The target is a Regulator of ribonuclease activity B domain-containing protein from Pseudomonadota.

Target sequence: MLRDYSQFPDDENGGVLWGMDQDGDDLEIPREMDFSVIFPSEEGALKFATQLLRDGQKVSFAPYEGNAELPWQVQAHPFMVPTHENITGYEEELAKAAKLFGGRNDGWGCVSQCALPE

Starting nanobody binder, numbered sequentially along the chain: EVQLVESGGGLVQPGGSLRLSCAASGFTISFNTMGWFRQAPGQEREFVAAIENGGGSTDYSDSAEGRFTISRDNAKNTVYLQMNSLKPEDTGVYFCARGNLNPDGVLYLVWGQGTQVTVSS

Modelled complex:
Amino acid sequence: MLRDYSQFPDDENGGVLWGMDQDGDDLEIPREMDFSVIFPSEEGALKFATQLLRDGQKVSFAPYEGNAELPWQVQAHPFMVPTHENITGYEEELAKAAKLFGGRNDGWGCVSQCALPE
Amino acid sequence: EVQLVESGGGLVQPGGSLRLSCAASGFTISFNTMGWFRQAPGQEREFVAAIENGGGSTDYSDSAEGRFTISRDNAKNTVYLQMNSLKPEDTGVYFCARGNLNPDGVLYLVWGQGTQVTVSS
Repeated sequence: MLRDYSQFPDDENGGVLWGMDQDGDDLEIPREMDFSVIFPSEEGALKFATQLLRDGQKVSFAPYEGNAELPWQVQAHPFMVPTHENITGYEEELAKAAKLFGGRNDGWGCVSQCALPE
Repeated sequence: EVQLVESGGGLVQPGGSLRLSCAASGFTISFNTMGWFRQAPGQEREFVAAIENGGGSTDYSDSAEGRFTISRDNAKNTVYLQMNSLKPEDTGVYFCARGNLNPDGVLYLVWGQGTQVTVSS
């Protein structure tokens, strides 16, 4: 299949989405997403998580072992259709909110939604 | 305290335009699906338009498509409904709502008080 750059722009998120599509993920199916934000302090992470809860977002909070300088992770779990626009827009808003508490985005993921074989 | 306050309604002639505003407080609109609904006397509340969280994809009812535009200003935490080419059948109380997408669709649980729109000669 030829890559549609309007759906899969030539950037990091576009590349990930293109890879998911080529692996058989039906990207029209909405799913719960995992957007990660990491923090240098527990206090900052918990304040950010609290603000997201006030914003009506599903969140999780845990220690993070992937970066010794930013050892606290908050994830936001919106249910969405994983379009490039939706993912990139949500990341932008998370980055703005996290900056107030010393955090930064650390990527996103979701469970794939592949069509069952016939 | 989560609140939605609609404004901008009024009396307008057929073919006219109005811009409705929905000021949100106590939450960040860009993390939520925001919608406009309307209700004519004796009718059920009906969907008009929605703007999705994140990237801001929009959706419209058949009657609104091509005439109405939903938008948002994240810095002002405000959602808008630009209504053009208004018809008498657009008359009703317009409500702003906050929703979240779930497997069963968008669930709207936070509502404003509404603003009256009247389209008549």

All structures and binding effects described here are computed predictions, and none has been measured in an experiment.

## Mutant 1: N53Q

Asn53, in the binder's CDR2 loop, grazes the target's Pro78, Asn86 and Tyr90. What happens when N53Q lengthens its side chain by one methylene group?

The modelled interface improves. Gln53 lightly touches target residues Pro78, Phe79, Met80 and Asn86, while the binder's Arg98 gains a hydrogen bond to the backbone of target Arg54. The longer amide may reach the Pro78 to Met80 loop more comfortably. This mutant becomes the parent sequence, the best design so far, on which further mutations are made.

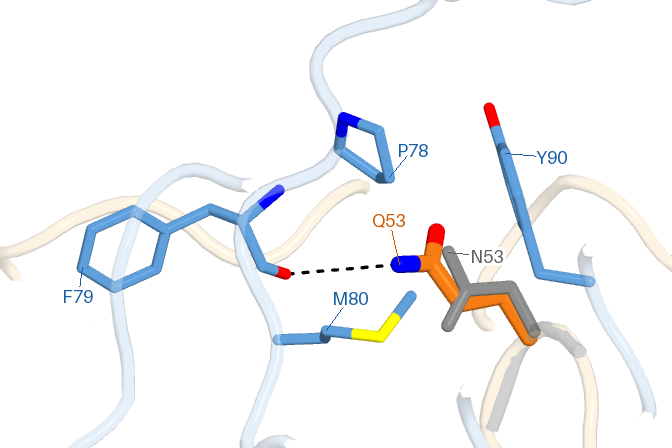
N53Q, with the old side chain in gray, the new one in orange, and target residues Pro78, Phe79, Met80 and Tyr90 in blue. Throughout, dashed lines are the polar contacts of just the one model drawn; some don't hold up in repeat predictions, and the text doesn't count them.

## Mutant 2: N32H

In CDR1, Asn32 forms a hydrogen bond with the backbone of target Asp55. How does N32H, which puts a ring there, fare?

The predicted effect is negative. His32 keeps the bond, and binder residues Glu52, Ser57 and Leu101 gain contacts with target Asn86, Glu85 and Met80, respectively. However, the binder's Arg98 loses its bond to target Arg54. The bulkier ring may disturb the local fit in a way that extra contacts elsewhere cannot repay.

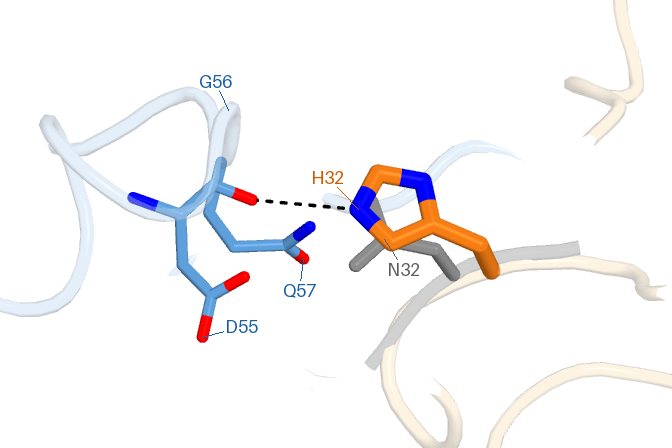
N32H beside target residues Asp55, Gly56 and Gln57.

## Mutant 3: P103M

Pro103 in CDR3 rests against the target's Phe79. What comes of P103M, which offers a longer, flexible hydrophobic side chain?

The modelled interface deteriorates. Met103 still meets Phe79, and the binder's Leu101 now packs against target Met80, but the bond from binder Arg98 to target Arg54 disappears. Proline restricts the backbone, so it probably helps hold CDR3 in shape.

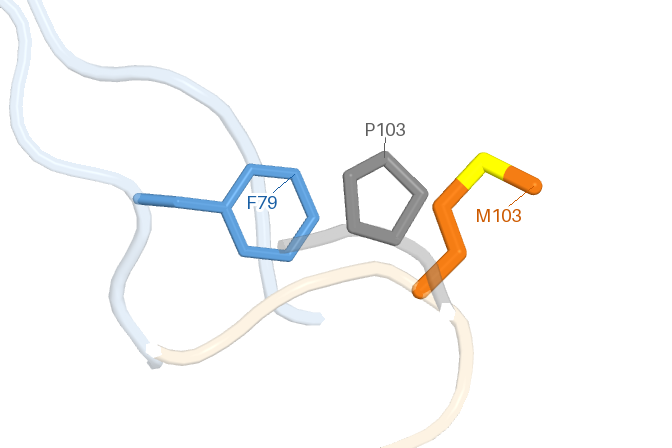
P103M next to target Phe79.

## Mutant 4: F31Q

Phe31 in CDR1 nestles among target Leu52, Asp55, Gln57, Tyr90, Glu93 and Leu94, and its backbone hydrogen-bonds to Gln57. What does F31Q do by exchanging the ring for an amide?

Its predicted effect is strongly negative. The binder no longer has a reliable placement on the target. A likely reason is that polar glutamine is a poor cover for the nonpolar surface formed by the target's leucines and tyrosine.

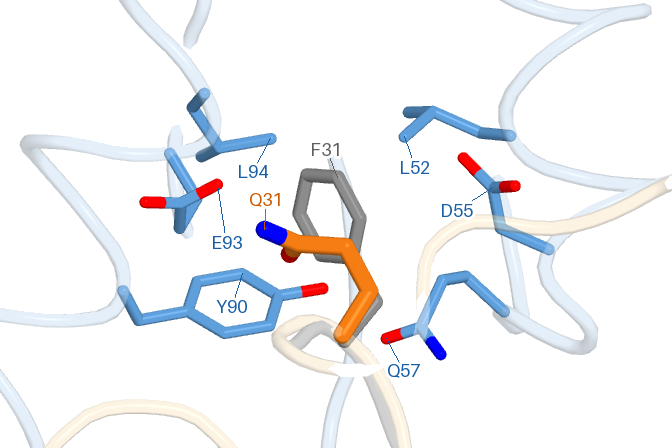
F31Q overlaid on the parent's pose, among target Leu52, Asp55, Gln57, Tyr90, Glu93 and Leu94.

## Mutant 5: L101D

Leu101 in CDR3 lies against target Phe79. How does the interface respond to L101D, which introduces a negative charge?

The predicted effect is about neutral, and the parent sequence keeps leucine. Asp101 also packs against Phe79, which suggests that this contact does not depend on a hydrophobic side chain.

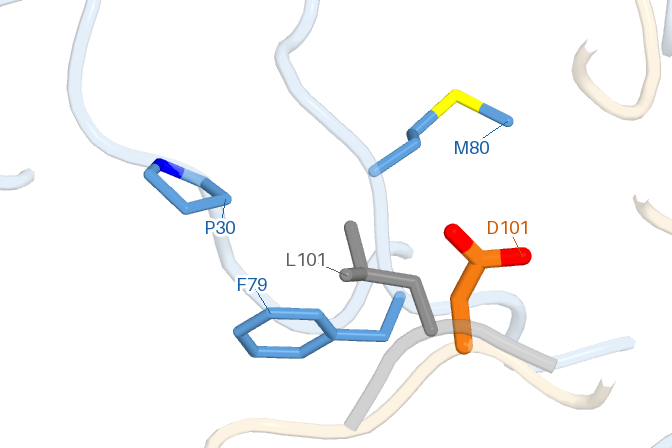
L101D with target residues Pro30, Phe79 and Met80.

## Mutant 6: N102T

Its CDR3 neighbour Asn102 only brushes target Phe79. What follows from N102T, a change to a branched polar residue?

The modelled interface is essentially unchanged, and the mutation is not kept. Thr102 makes the same glancing contact, so probably neither side chain contributes much.

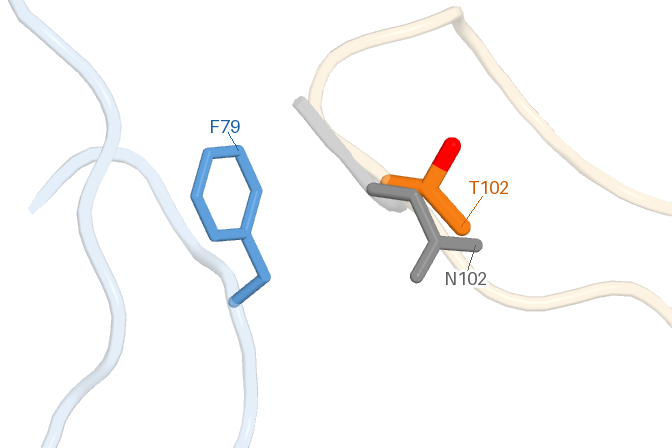
N102T near target Phe79.

## Mutant 7: F31L

The binder's Phe31 contacts target Leu52, Asp55, Gln57, Tyr90, Glu93 and Leu94. What if F31L substitutes a smaller side chain that is still hydrophobic?

The modelled interface deteriorates, so Phe31 stays. Leu31 retains the backbone hydrogen bond to Gln57 and packs against Asp55, Tyr90 and Glu93, but no longer against Leu52, Gln57 or Leu94. In this parent sequence, leucine seems to preserve the pose with nothing to offset the lost packing.

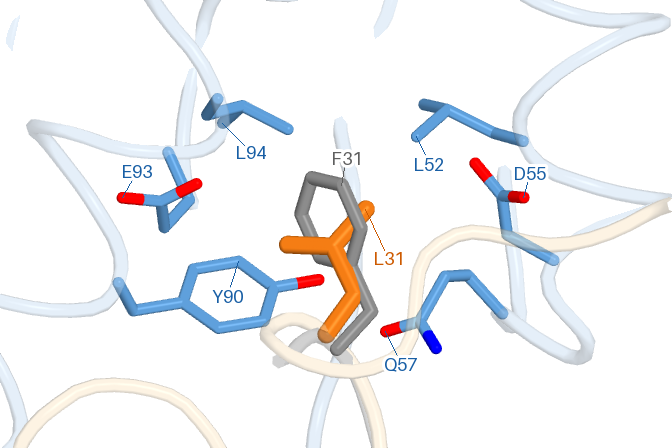
F31L among target Leu52, Asp55, Gln57, Tyr90, Glu93 and Leu94.

## Mutant 8: F31H

The ring of binder Phe31 bridges the target helices carrying Leu52 and Leu94. How does F31H, with a different aromatic ring, compare?

The predicted effect is strongly negative, and no dependable pose emerges. Histidine is flat like phenylalanine but much more polar. Together with the glutamine and leucine results, this suggests that hydrophobicity matters more here than aromaticity.

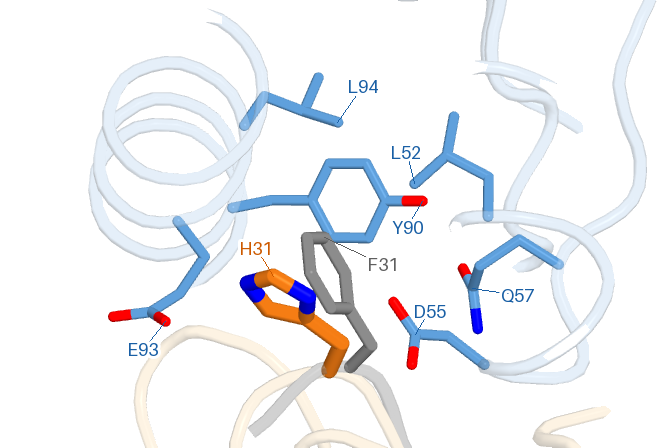
F31H overlaid on the parent's pose, with target Leu52, Asp55, Gln57, Tyr90, Glu93 and Leu94.

## Mutant 9: S30G

Ser30 in CDR1 sits against target Glu93 and forms a hydrogen bond with it. What happens when S30G removes the side chain?

The predicted effect is positive. Gly30 hardly contacts Glu93, but Asn74 in the binder's framework now hydrogen-bonds to it. Glycine may provide the room or backbone freedom for this change of partner. The parent sequence now carries S30G+N53Q.

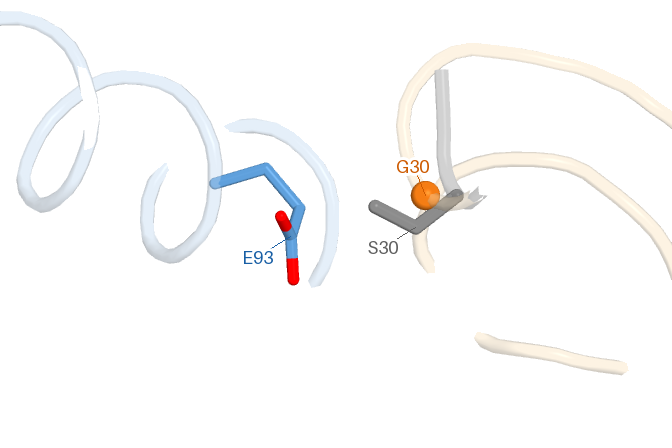
S30G beside target Glu93.

## Mutant 10: L107E

Leu107 in CDR3 has no lasting contact with the target. Does making it acidic with L107E matter?

The modelled interface stays much the same, and the parent sequence is retained. Glu107 does not engage the target either, which probably explains why the charge is tolerated.

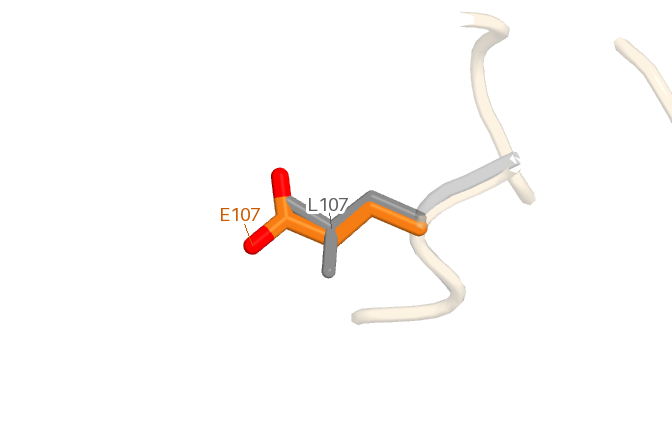
L107E, with no target residue near enough to be drawn.

## Mutant 11: G54Y

Gly54 in CDR2 skims target Glu85, Asn86, Gly89 and Tyr90. What is the result of adding a large aromatic side chain with G54Y?

The modelled interface deteriorates. Tyr54 packs against Asn86, Gly89 and Tyr90, but the binder's Asn74 loses its bond to target Glu93, and its Phe31 loses a contact that the parent makes with target Ala97. The ring may act as a wedge, gaining contact at one end of this target helix while loosening the other.

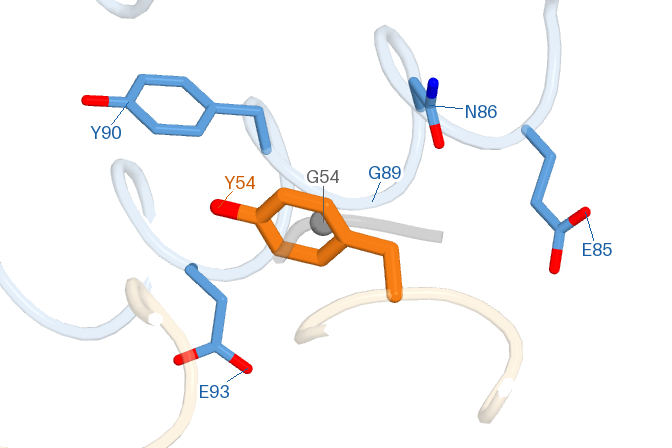
G54Y with target Glu85, Asn86, Gly89, Tyr90 and Glu93.

## Mutant 12: F27I

Phe27 in CDR1 makes only faint contact with target Gln51, Arg54 and Asp55. How does the hydrophobic exchange F27I turn out?

The predicted effect is strongly negative. Ile27 still brushes Arg54 and Asp55, and losing a faint touch on Gln51 hardly explains so large a change. Phenylalanine may instead support the shape of CDR1 from within the nanobody.

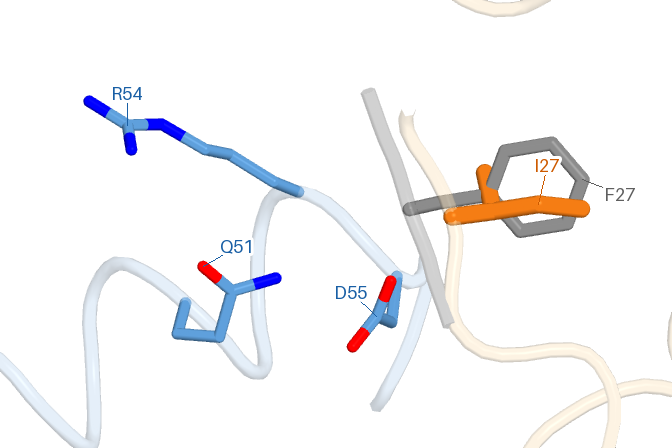
F27I near target Gln51, Arg54 and Asp55.

## Mutant 13: Q53N

The binder's Gln53 lightly touches target Pro78, Phe79, Met80 and Asn86. With Gly30 now in the binder, what does the reversal Q53N do?

The modelled interface deteriorates. Asn53 grazes the same residues plus Tyr90. Binder Thr28 gains a hydrogen bond to target Asp55, while binder Phe31 loses its packing against target Ala97. These mixed changes give no clear cause, but glutamine comes out ahead in both backgrounds, consistent with its extra reach being useful.

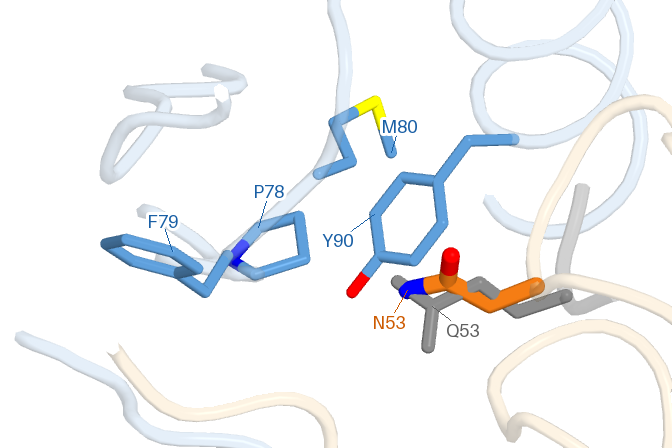
Q53N with target Pro78, Phe79, Met80 and Tyr90.

## Mutant 14: N100Y

Asn100 in CDR3 is just within reach of target Gly56 and Gln57. What comes of enlarging it with N100Y?

The modelled interface deteriorates sharply. Tyr100 presses against Gly56, the binder shifts on the target, and its Phe31 comes away from target Ala97. There is probably too little room for the ring in the parent's pose.

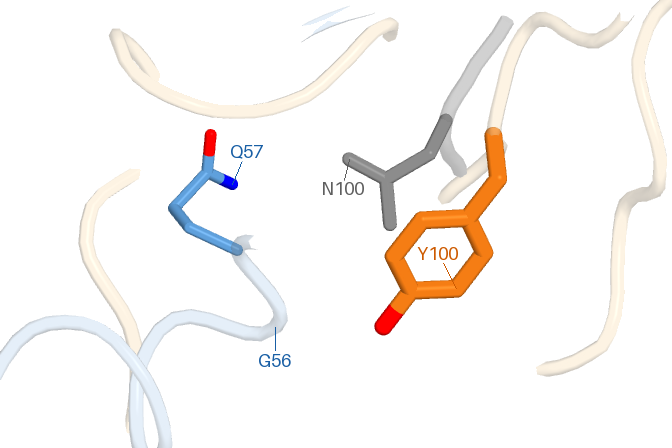
N100Y beside target Gly56 and Gln57.

## Mutant 15: F31L

In the current parent sequence, Phe31 contacts target Leu52, Asp55, Gln57, Tyr90, Glu93, Leu94 and Ala97. What does F31L do in this setting?

The predicted effect is positive, and the parent sequence becomes S30G+F31L+N53Q. As in mutant 7, Leu31 packs against Asp55, Tyr90 and Glu93 and keeps the backbone bond to Gln57. This time, the backbone of binder Gly26 also gains a hydrogen bond to target Gln51.

The two F31L mutants differ only by S30G, so the value of leucine depends on its neighbour. Glycine may let CDR1 settle around the smaller side chain in a way that serine does not.

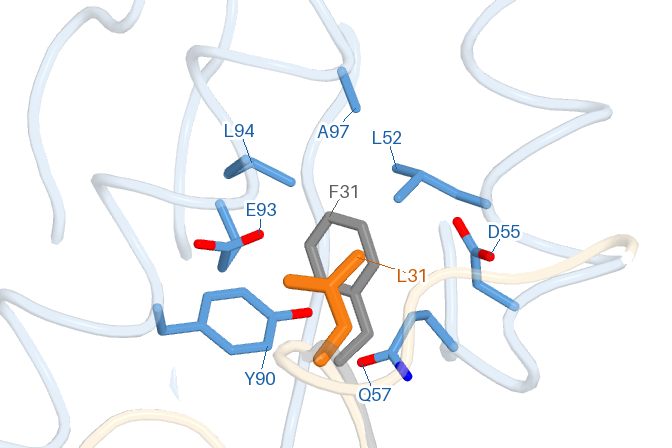
F31L among target Leu52, Asp55, Gln57, Tyr90, Glu93, Leu94 and Ala97.

## Mutant 16: N32K

The binder's Asn32 hydrogen-bonds to the backbone of target Asp55. What if N32K places a positive charge beside this acidic residue?

The predicted effect is strongly negative. Lys32 keeps the bond and packs against Asp55, and binder Arg98 gains packing and a salt bridge there too. Yet the binder's Phe27 and Leu31 lose their packing against Asp55, and its Thr28 loses a backbone hydrogen bond to it. Like histidine, lysine may be too large for this position, here apparently displacing other CDR1 residues.

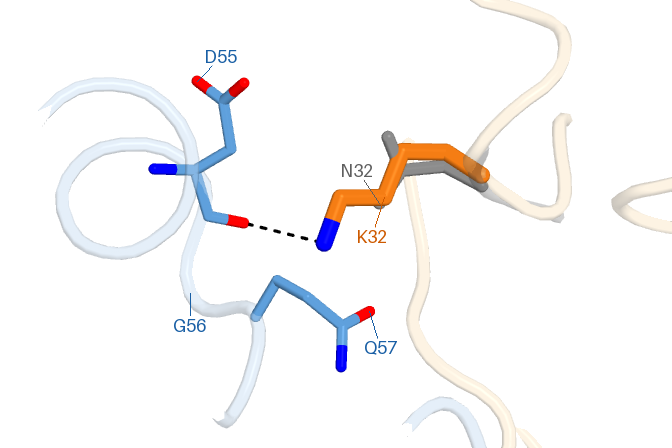
N32K with target Asp55, Gly56 and Gln57.

## Mutant 17: G30R

Binder Gly30 makes only slight contact with target Glu93. How does G30R, which brings a long basic side chain, fare?

The modelled interface deteriorates severely, leaving the binder's position uncertain. Arginine could in principle pair with Glu93, but it probably takes away the space or flexibility that glycine provides. The nearby target Lys96 might also repel it.

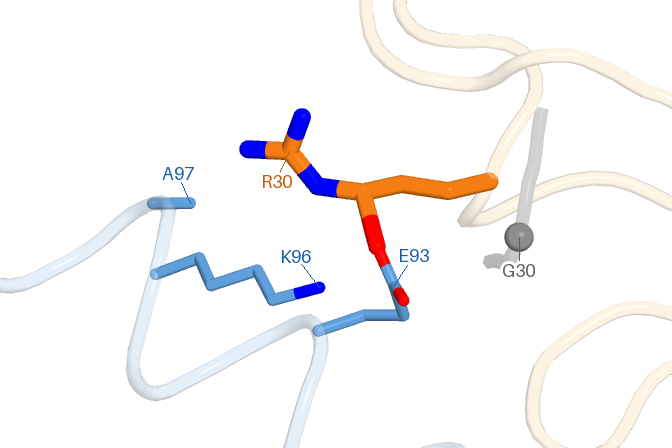
G30R near target Glu93, Lys96 and Ala97.

## Mutant 18: L31E

Binder Leu31 lies against target Asp55, Tyr90 and Glu93, with its backbone bonded to Gln57. What happens when L31E makes it acidic?

The predicted effect is strongly negative, and the complex cannot be modelled with confidence. Glutamate would bring a charge into a partly nonpolar site flanked by acidic Asp55 and Glu93. Charge repulsion and the cost of shedding water are both plausible causes.

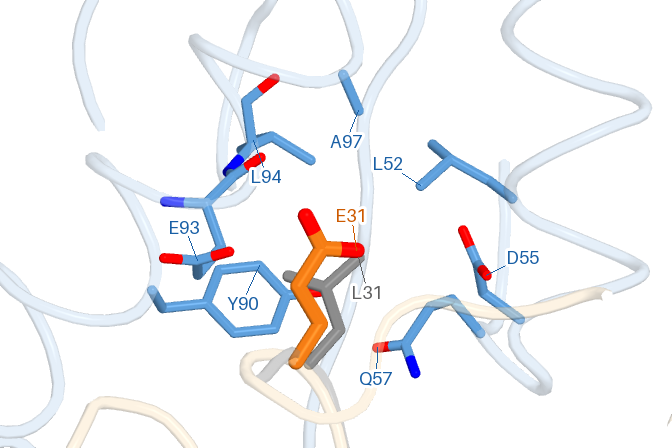
L31E overlaid on the parent's pose, among target Leu52, Asp55, Gln57, Tyr90, Glu93, Leu94 and Ala97.

## What this target wants from a binder

The best design overall is S30G+F31L+N53Q. Its interface is modelled with confidence and improves greatly on that of the starting nanobody.

Final sequence: EVQLVESGGGLVQPGGSLRLSCAASGFTIGLNTMGWFRQAPGQEREFVAAIEQGGGSTDYSDSAEGRFTISRDNAKNTVYLQMNSLKPEDTGVYFCARGNLNPDGVLYLVWGQGTQVTVSS

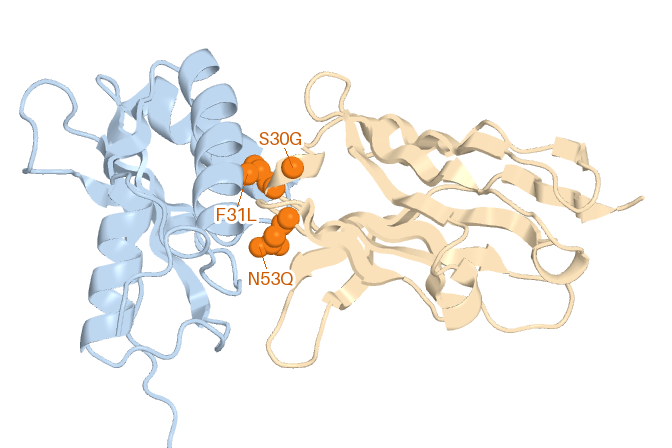
The final complex, with the target in pale blue, the binder in pale orange and the side chains changed by S30G+F31L+N53Q as orange spheres.

The predictions favor a binder whose CDR1 fits closely against the target helices bearing Asp55 and Glu93. In the final design, binder Leu31 packs against target Asp55, Tyr90 and Glu93 and bonds through its backbone to Gln57. Binder Phe27, Thr28 and Asn32 converge on Asp55, while the backbone of binder Gly26 bonds to target Gln51.

Around this centre, the binder's Gln53 and Arg98 hydrogen-bond to the target backbone at Phe79 and Arg54, respectively. Its Gly55 backbone bonds to target Asn86, its framework Asn74 engages target Glu93, and its Leu101 and Pro103 rest against target Phe79.

In CDR1, the favored residues are phenylalanine at 27, glycine at 30, a compact asparagine at 32 and a hydrophobic side chain at 31. Leucine is preferred there beside Gly30, and phenylalanine beside Ser30, so these positions are best chosen together. Elsewhere in the binder, the predictions favor the longer amide at 53 and rigid proline at 103, while positions 101, 102 and 107 tolerate the substitutions tried.

They argue against polar or charged side chains at binder position 31 and against added bulk at 30, 32, 54 or 100. On this target, a new contact or salt bridge is not expected to help binding when it comes at the expense of the CDR1 fit.